# Mutating a nanobody against a bacterial four helix bundle protein

The target is a bacterial four helix bundle protein, or possibly one domain of it.

Target sequence: MQRDNLIRDKTFNFALMTIQLYKICRVQNEYVLSRQLLRSGTSIGANVQEALAGFSEKDFLYKMSVASKEASETQYWIELLCRSELVNFDAQP

Starting nanobody, numbered sequentially rather than by an antibody scheme: DVQLQASGGGSVQAGGSLRLSCVASQNVSTFKVLGWYRQVPGSQRERVALIWKEYTFYAGSVEGRFTISRDNAKNSIYLQMNNLKPEDSAVYYCRAYDDDDYWGQGTQVTVSS

In silico complex, binder last:
Amino acid sequence: MQRDNLIRDKTFNFALMTIQLYKICRVQNEYVLSRQLLRSGTSIGANVQEALAGFSEKDFLYKMSVASKEASETQYWIELLCRSELVNFDAQP
Amino acid sequence: DVQLQASGGGSVQAGGSLRLSCVASQNVSTFKVLGWYRQVPGSQRERVALIWKEYTFYAGSVEGRFTISRDNAKNSIYLQMNNLKPEDSAVYYCRAYDDDDYWGQGTQVTVSS
């Protein structure tokens, strides 16, 4: 399996998906939890980019750990939005 | 006390290939991050490629042309450089990190147009 820049590409695509989820929430007048989702979901890739742009390997490891934490938080927000039924994500067939 | 010995540099025409090697005095699997950097005189050293766990990462300027790898049995990390361009000319340094930071001595790569 090719691993070259896989995390960078996947986290960028995940950020695009997060933006789409946020738009769905806004159409349904959910603005509070979806804002948290947007912040955490887009921060994953942002931290990966910062890790790659840096020079310090200590900073690289730190930024990757922050990206991991943001991914966990994003999963929490998605699950909370789904199970609270505040937003219906099945609006698209 | 960790030693990194870089080699494999040289002169090559644009479009050519070189393979850099870096031999460590201890098992390379013990390091958290392994990498290759390069420096043109008068500029800051820049990251070219790194290995973290099973993942590899590359600078945009070398993506698709360079491949970083390691051979734990030989305590070595490698940088395969293909389709070399004059702007790739630099001193290349290997780096190993395990909360202490270790650098190789550098190996010169010169690419002629």
């Amino acid at each position: 399996m090719q691993r070259d820049n896989l995390i960078r590409d996947k986290t960028f695509n995940f950020a695009l998906m997060t933006i789409q989820l946020y738009k769905i929430c806004r159409v349904q007048n959910e603005y509070v939890l979806s804002r948290q989702l947007l912040r955490s979901g887009t921060s994953i890739g942002a931290n990966v980019q910062e890790a790659l742009a840096g020079f310090s390997e200590k900073d690289f490891l730190y930024k990757m750990s922050v990206a991991s934490k943001e991914a966990s938080e994003t999963q929490y927000w998605i699950e909370l939005l789904c199970r609270s039924e505040l937003v219906n994500f099945d609006a698209q067939p | 006390d960790v030693q990194l010995q870089a080699s494999g540099g040289g002169s090559v025409q644009a479009g050519g290939s070189l393979r850099l090697s870096c031999v460590a005095s201890q098992n390379v699997s013990t390091f958290k991050v392994l990498g290759w950097y390069r420096q043109v005189p008068g500029s800051q050293r820049e990251r070219v490629a790194l290995i973290w766990k099973e993942y590899t990462f590359y600078a945009g300027s070398v993506e698709g042309r360079f491949t970083i790898s390691r051979d734990n049995a030989k305590n070595s990390i490698y940088l395969q450089m293909n389709n070399l361009k004059p702007e790739d000319s630099a001193v290349y340094y290997c780096r190993a990190y395990d909360d202490d930071d270790y650098w190789g001595q550098g190996t010169q790569v010169t690419v002629s147009s």

All structures here are predicted, and every binding outcome is computed from them rather than measured.

## Y55→Q and Y97→L

The binder's Y55, in CDR2, rests against target I7, while its Y97, in CDR3, lies against target E57, K58 and L61. Changing them to glutamine and leucine is predicted to weaken binding. No reliable complex emerges, and the loss cannot be assigned to either ring. The starting nanobody remains the parent sequence.

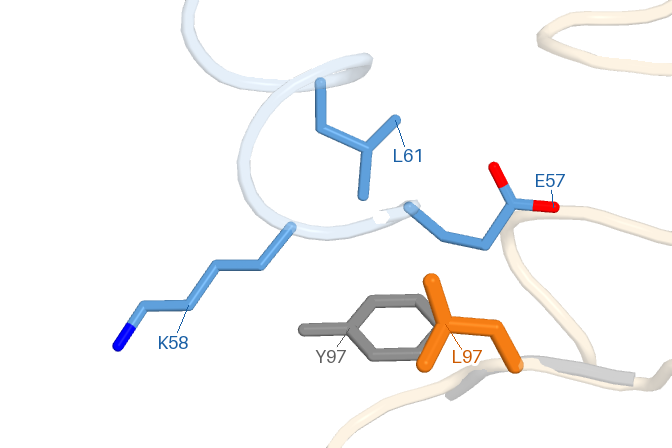
Y97→L laid onto the parent's pose near target E57, K58 and L61, with the old side chain gray, the new one orange and target residues blue. Throughout, dashed lines are the polar contacts of just the one model drawn; some don't hold up in repeat predictions, and the text doesn't count them.

## Y97→R

Arginine alone replaces the binder tyrosine that touches target E57, K58 and L61. The mutation is predicted to be damaging, and the binder's placement becomes uncertain. Although arginine could pair with E57, it may be repelled by K58 and cover L61 poorly.

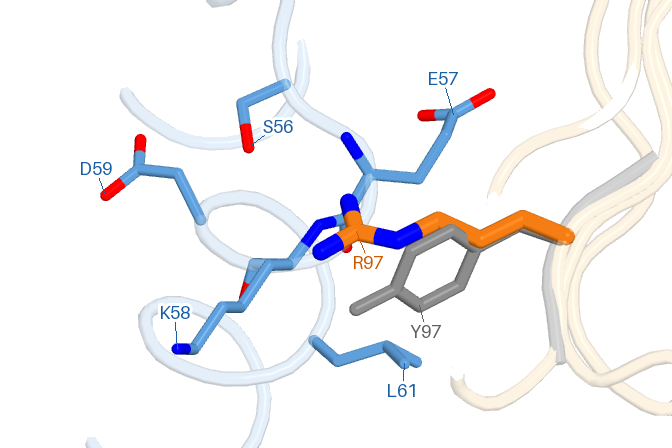
Y97→R laid onto the parent's pose beside target E57, K58, D59 and L61.

## F57→E

Binder F57, in CDR2, sits against target I7, L52 and F60. With glutamate there, the design is expected to be a weaker binder. It has no dependable pose, plausibly because a charge is costly to bury among these nonpolar side chains.

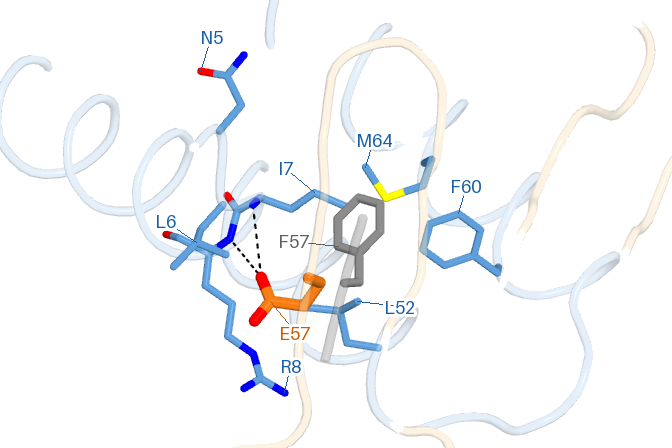
F57→E with target residues including I7, L52 and F60.

## F57→Y

This mutation adds a hydroxyl to the same binder ring between target I7, L52 and F60. It is predicted to be tolerated, with essentially no change, and the parent sequence stays.

Tyrosine retains only the L52 contact. Hydrogen bonds also disappear from binder Y37 to the target F55 backbone, binder R47 to the target A51 backbone, and binder T56 to target D4. Keeping a ring may be enough here, though the contacts do not explain why these losses cost so little.

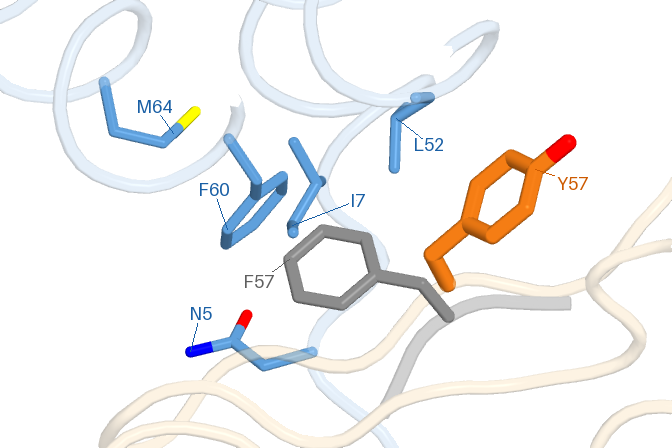
F57→Y with target residues including I7, L52 and F60.

## Y55→S and Y97→I

Serine replaces binder Y55, which touches target I7, and isoleucine replaces binder Y97, which touches target E57, K58 and L61. Predicted binding is weaker, and no convincing pose is found. Both replacements are smaller than tyrosine, and either could leave target surface uncovered.

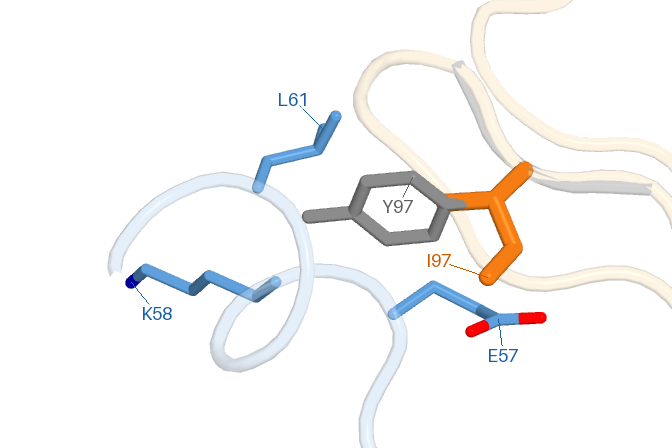
Y97→I laid onto the parent's pose near target E57, K58 and L61.

## Y97→L

Leucine now replaces binder Y97, beside target E57, K58 and L61, with binder Y55 left intact. The mutation is computed to be unfavorable, and the complex cannot be modelled reliably. This change could therefore account for the loss seen when it accompanies Y55→Q. Nonpolar character seems insufficient without tyrosine's reach and flat face.

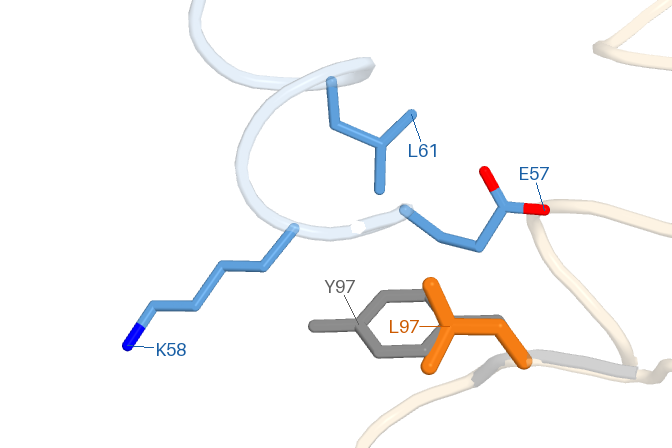
Y97→L alone, laid onto the parent's pose near target E57, K58 and L61.

## F57→T and Y97→N

Binder F57, against target I7, L52 and F60, becomes threonine. Binder Y97, against target E57, K58 and L61, becomes asparagine. This design is expected to be a weaker binder and has no well-defined pose. Small polar side chains probably fill these aromatic sites poorly, though the two effects cannot be separated.

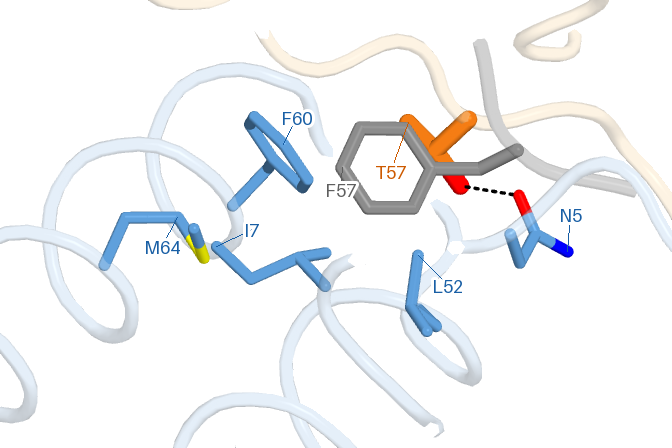
F57→T with target residues including I7, L52 and F60.

## T30→S and W52→F

Binder T30, in CDR1, has no consistent contact with the target, whereas W52, in CDR2, spans target I7, F60, L61 and M64. Substituting serine and phenylalanine is predicted to be damaging, and leaves the docking uncertain. The smaller ring at 52 is the likelier cause, since it would cover less of this hydrophobic patch, but neither mutation is tested alone.

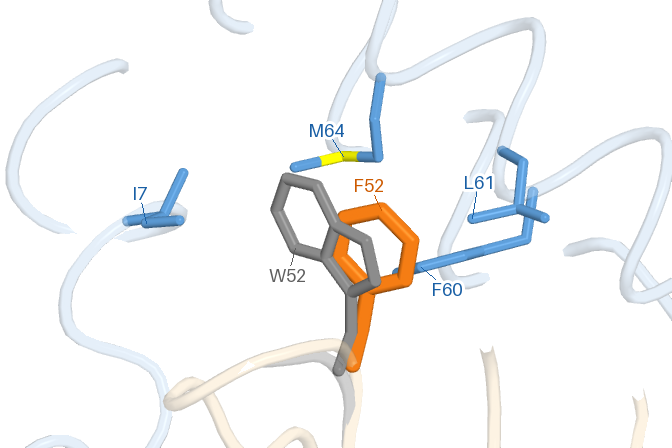
W52→F laid onto the parent's pose against target I7, F60, L61 and M64.

## T56→F and R95→N

Binder T56, in CDR2, hydrogen bonds to target D4 and pairs backbone to backbone with target N5. Binder R95, in CDR3, lies against target E57, forms a salt bridge with it and hydrogen bonds to the target F55 backbone.

Phenylalanine at 56 with asparagine at 95 is predicted to weaken binding. No trustworthy pose remains. Losing the threonine hydroxyl or the positive charge could each be responsible.

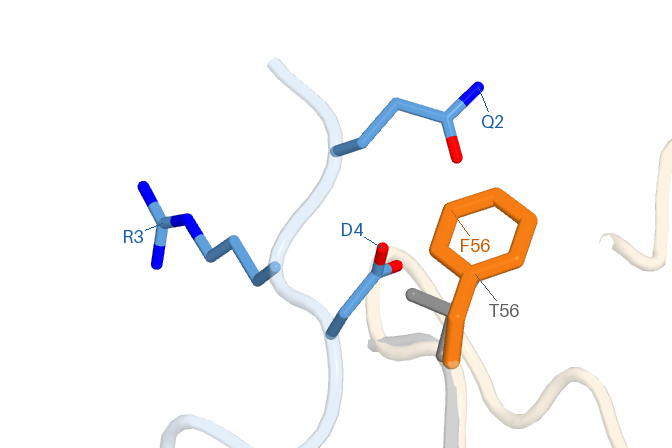
T56→F near target Q2, R3 and D4.

## Y97→Q

Glutamine takes the place of binder Y97 alongside target E57, K58 and L61. Predicted binding is again weaker, with no reliable placement of the binder. A polar side chain thus joins a charged and an aliphatic one in falling short, which suggests that the ring's broad surface matters.

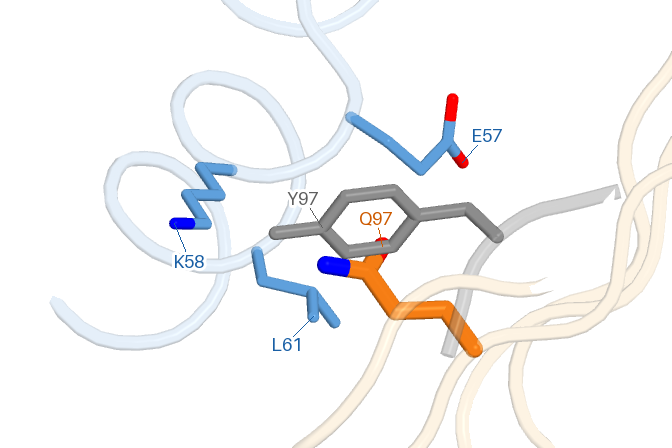
Y97→Q near target E57, K58 and L61.

## V33→I and R95→K

Binder V33, in CDR1, touches target E57, F60 and L61 and becomes isoleucine. Binder R95, which bonds to target E57 and the F55 backbone, becomes lysine. The pair is predicted to be advantageous, and this design becomes the parent sequence.

I33 keeps valine's partners, while K95 keeps the E57 contact and salt bridge but loses the bond to F55. Binder R47 gives up its own salt bridge with target E57 and trades a hydrogen bond to the target L52 backbone for one to the S56 backbone. Binder D101 now sits near the like-charged target E57.

Isoleucine's extra carbon may fill the site better while lysine preserves the charge pairing, but neither can be credited separately.

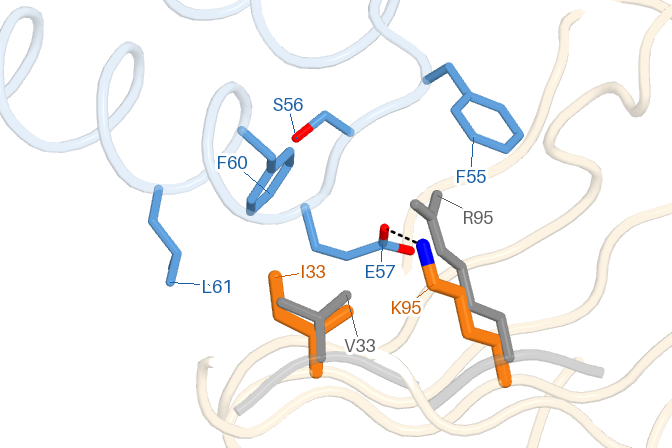
V33→I and R95→K with target residues including F55, E57, F60 and L61.

## I33→L and D101→V

Binder I33, against target E57, F60 and L61, becomes leucine, and D101, the CDR3 acid near target E57, becomes valine. The design is expected to be a much weaker binder, and no dependable pose is found. Any relief of charge repulsion is evidently outweighed. Leucine's different branching may fit poorly, or D101 may help shape CDR3.

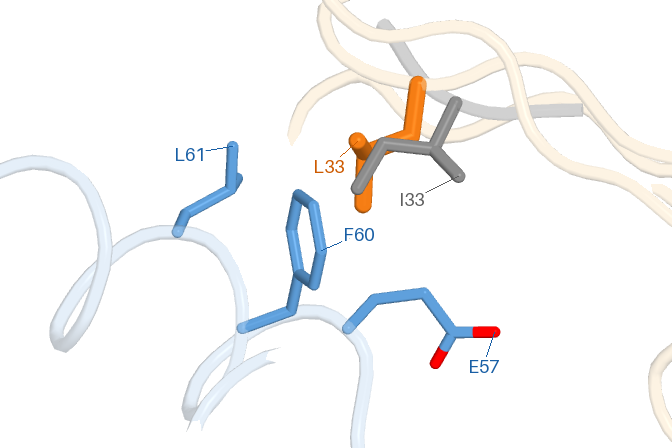
I33→L beside target E57, F60 and L61.

## Y58→L

Binder Y58, in CDR2, leans against target D4, and its backbone hydrogen bonds to target N5. Leucine here is predicted to strengthen binding greatly, and it joins I33 and K95 in the parent sequence.

L58 makes the same contacts, so these do not explain the gain. A smaller nonpolar side chain may simply sit more comfortably beside the target's N-terminal loop.

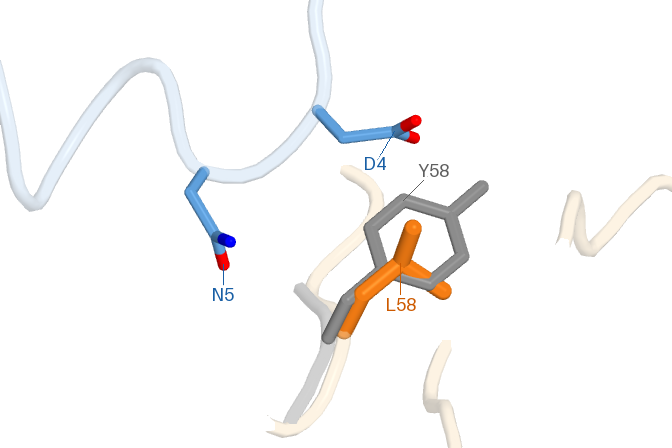
Y58→L beside target D4 and N5.

## K95→P and Y97→N

Proline replaces binder K95, the salt bridge partner of target E57, and asparagine replaces binder Y97, which touches target E57, K58 and L61. Together they are predicted to be severely damaging.

Neither new residue keeps a lasting contact with the target. Binder D98 takes over from D101 as the acid near target E57, touching it and bonding to its backbone, and binder R47 loses its bond to the target G54 backbone. CDR3 appears to shift once both charge and ring are gone, perhaps also because proline constrains its backbone.

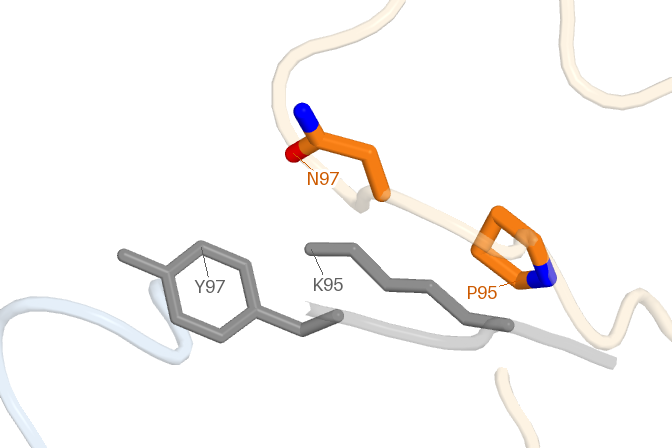
K95→P and Y97→N, with the old binder laid onto the new pose and no target residue close enough to draw.

## I33→N and L58→K

Binder I33, against target E57, F60 and L61, becomes asparagine. Binder L58, beside target D4 and N5, becomes lysine. Predicted binding is far weaker.

Binder N33 hydrogen bonds to target E57 but no longer touches F60 or L61. Binder K58 keeps leucine's contacts and adds a salt bridge with target D4. Nearby, binder Y37 gains contact with target F55, and binder R47 switches from the target S56 backbone to that of F55. The new polar bonds probably cannot repay the lost hydrophobic contact, though either mutation may contribute to the loss.

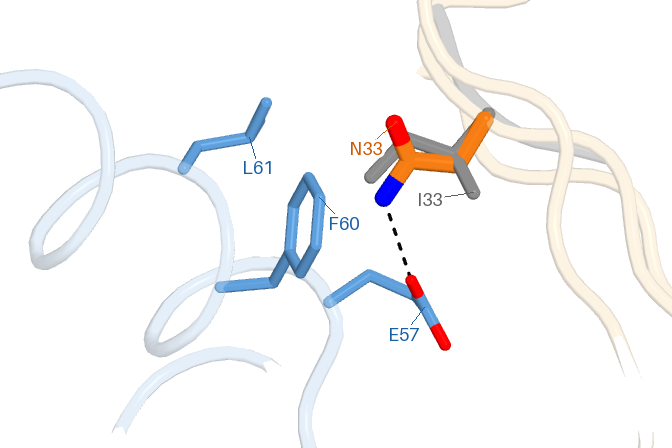
I33→N beside target E57, F60 and L61.

## Y97→V and D101→Y

Binder Y97, against target E57, K58 and L61, becomes valine, while binder D101, near target E57, becomes tyrosine. The combination is computed to be strongly unfavorable.

V97 reaches only target E57. Y101 picks up target K58, and binder R47 gains a bond to the target F55 backbone, but neither mutated residue touches L61. A ring elsewhere in CDR3 apparently does not replace the one at 97, although losing D101 may also matter.

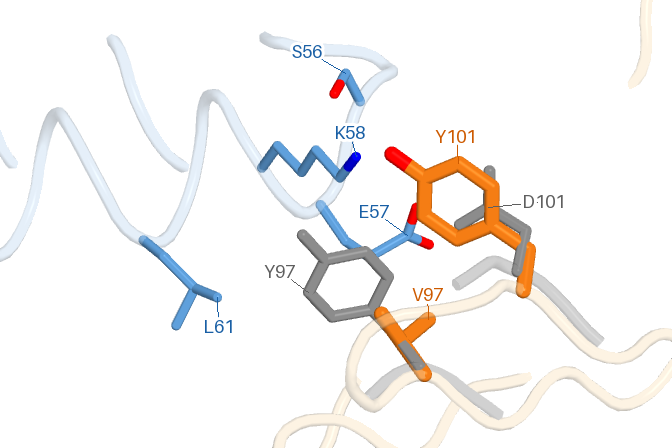
Y97→V and D101→Y with target S56, E57, K58 and L61.

## L58→Q

Glutamine replaces binder L58, which touches target D4 and bonds through its backbone to target N5. The mutation is predicted to weaken binding, so leucine stays. Both contacts persist and offer no explanation. Since leucine fares better than both tyrosine and glutamine, the site may prefer a medium-sized side chain without a polar tip.

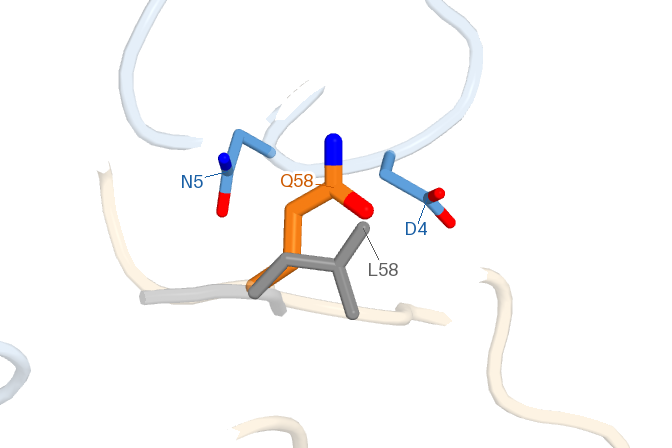
L58→Q beside target D4 and N5.

## The resulting nanobody

The best design carries V33→I, Y58→L and R95→K. It is expected to be a much stronger binder than the starting nanobody, though its modelled interface is only moderately certain.

Final sequence: DVQLQASGGGSVQAGGSLRLSCVASQNVSTFKILGWYRQVPGSQRERVALIWKEYTFLAGSVEGRFTISRDNAKNSIYLQMNNLKPEDSAVYYCKAYDDDDYWGQGTQVTVSS

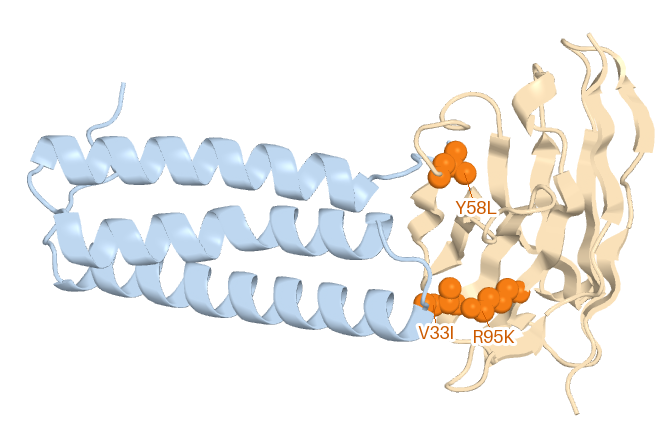
The whole final complex, with the target pale blue, the binder pale orange and side chains that differ from the start as orange spheres.

## What this target wants from a binder

The predictions favor broad nonpolar coverage of the helical surface formed by target I7, L52, F60, L61 and M64. Binder W52 and F57 supply much of it, helped by L50, Y55 and I33. Position 57 tolerates tyrosine but not glutamate. Position 97 favors tyrosine across target E57, K58 and L61, as every design replacing it has weaker predicted binding.

The favored designs keep a positive charge at binder 95 to meet target E57, with lysine at 95 and isoleucine at 33 supported as a pair. Framework residues Y37 and R47 hydrogen bond to the target backbone in and around the G54–S56 loop. Toward the target's N-terminus, binder T56 bonds to Q2, D4 and N5, binder E63 bonds to N5 and R8, and position 58 favors leucine.

The predictions argue against shrinking the rings at binder 52 and 97, burying a charge at 57, or trading nonpolar contact for polar bonds at 33 and 58. They also give no support for removing binder D101 merely because it lies near another acid, although it is only ever changed alongside a second mutation.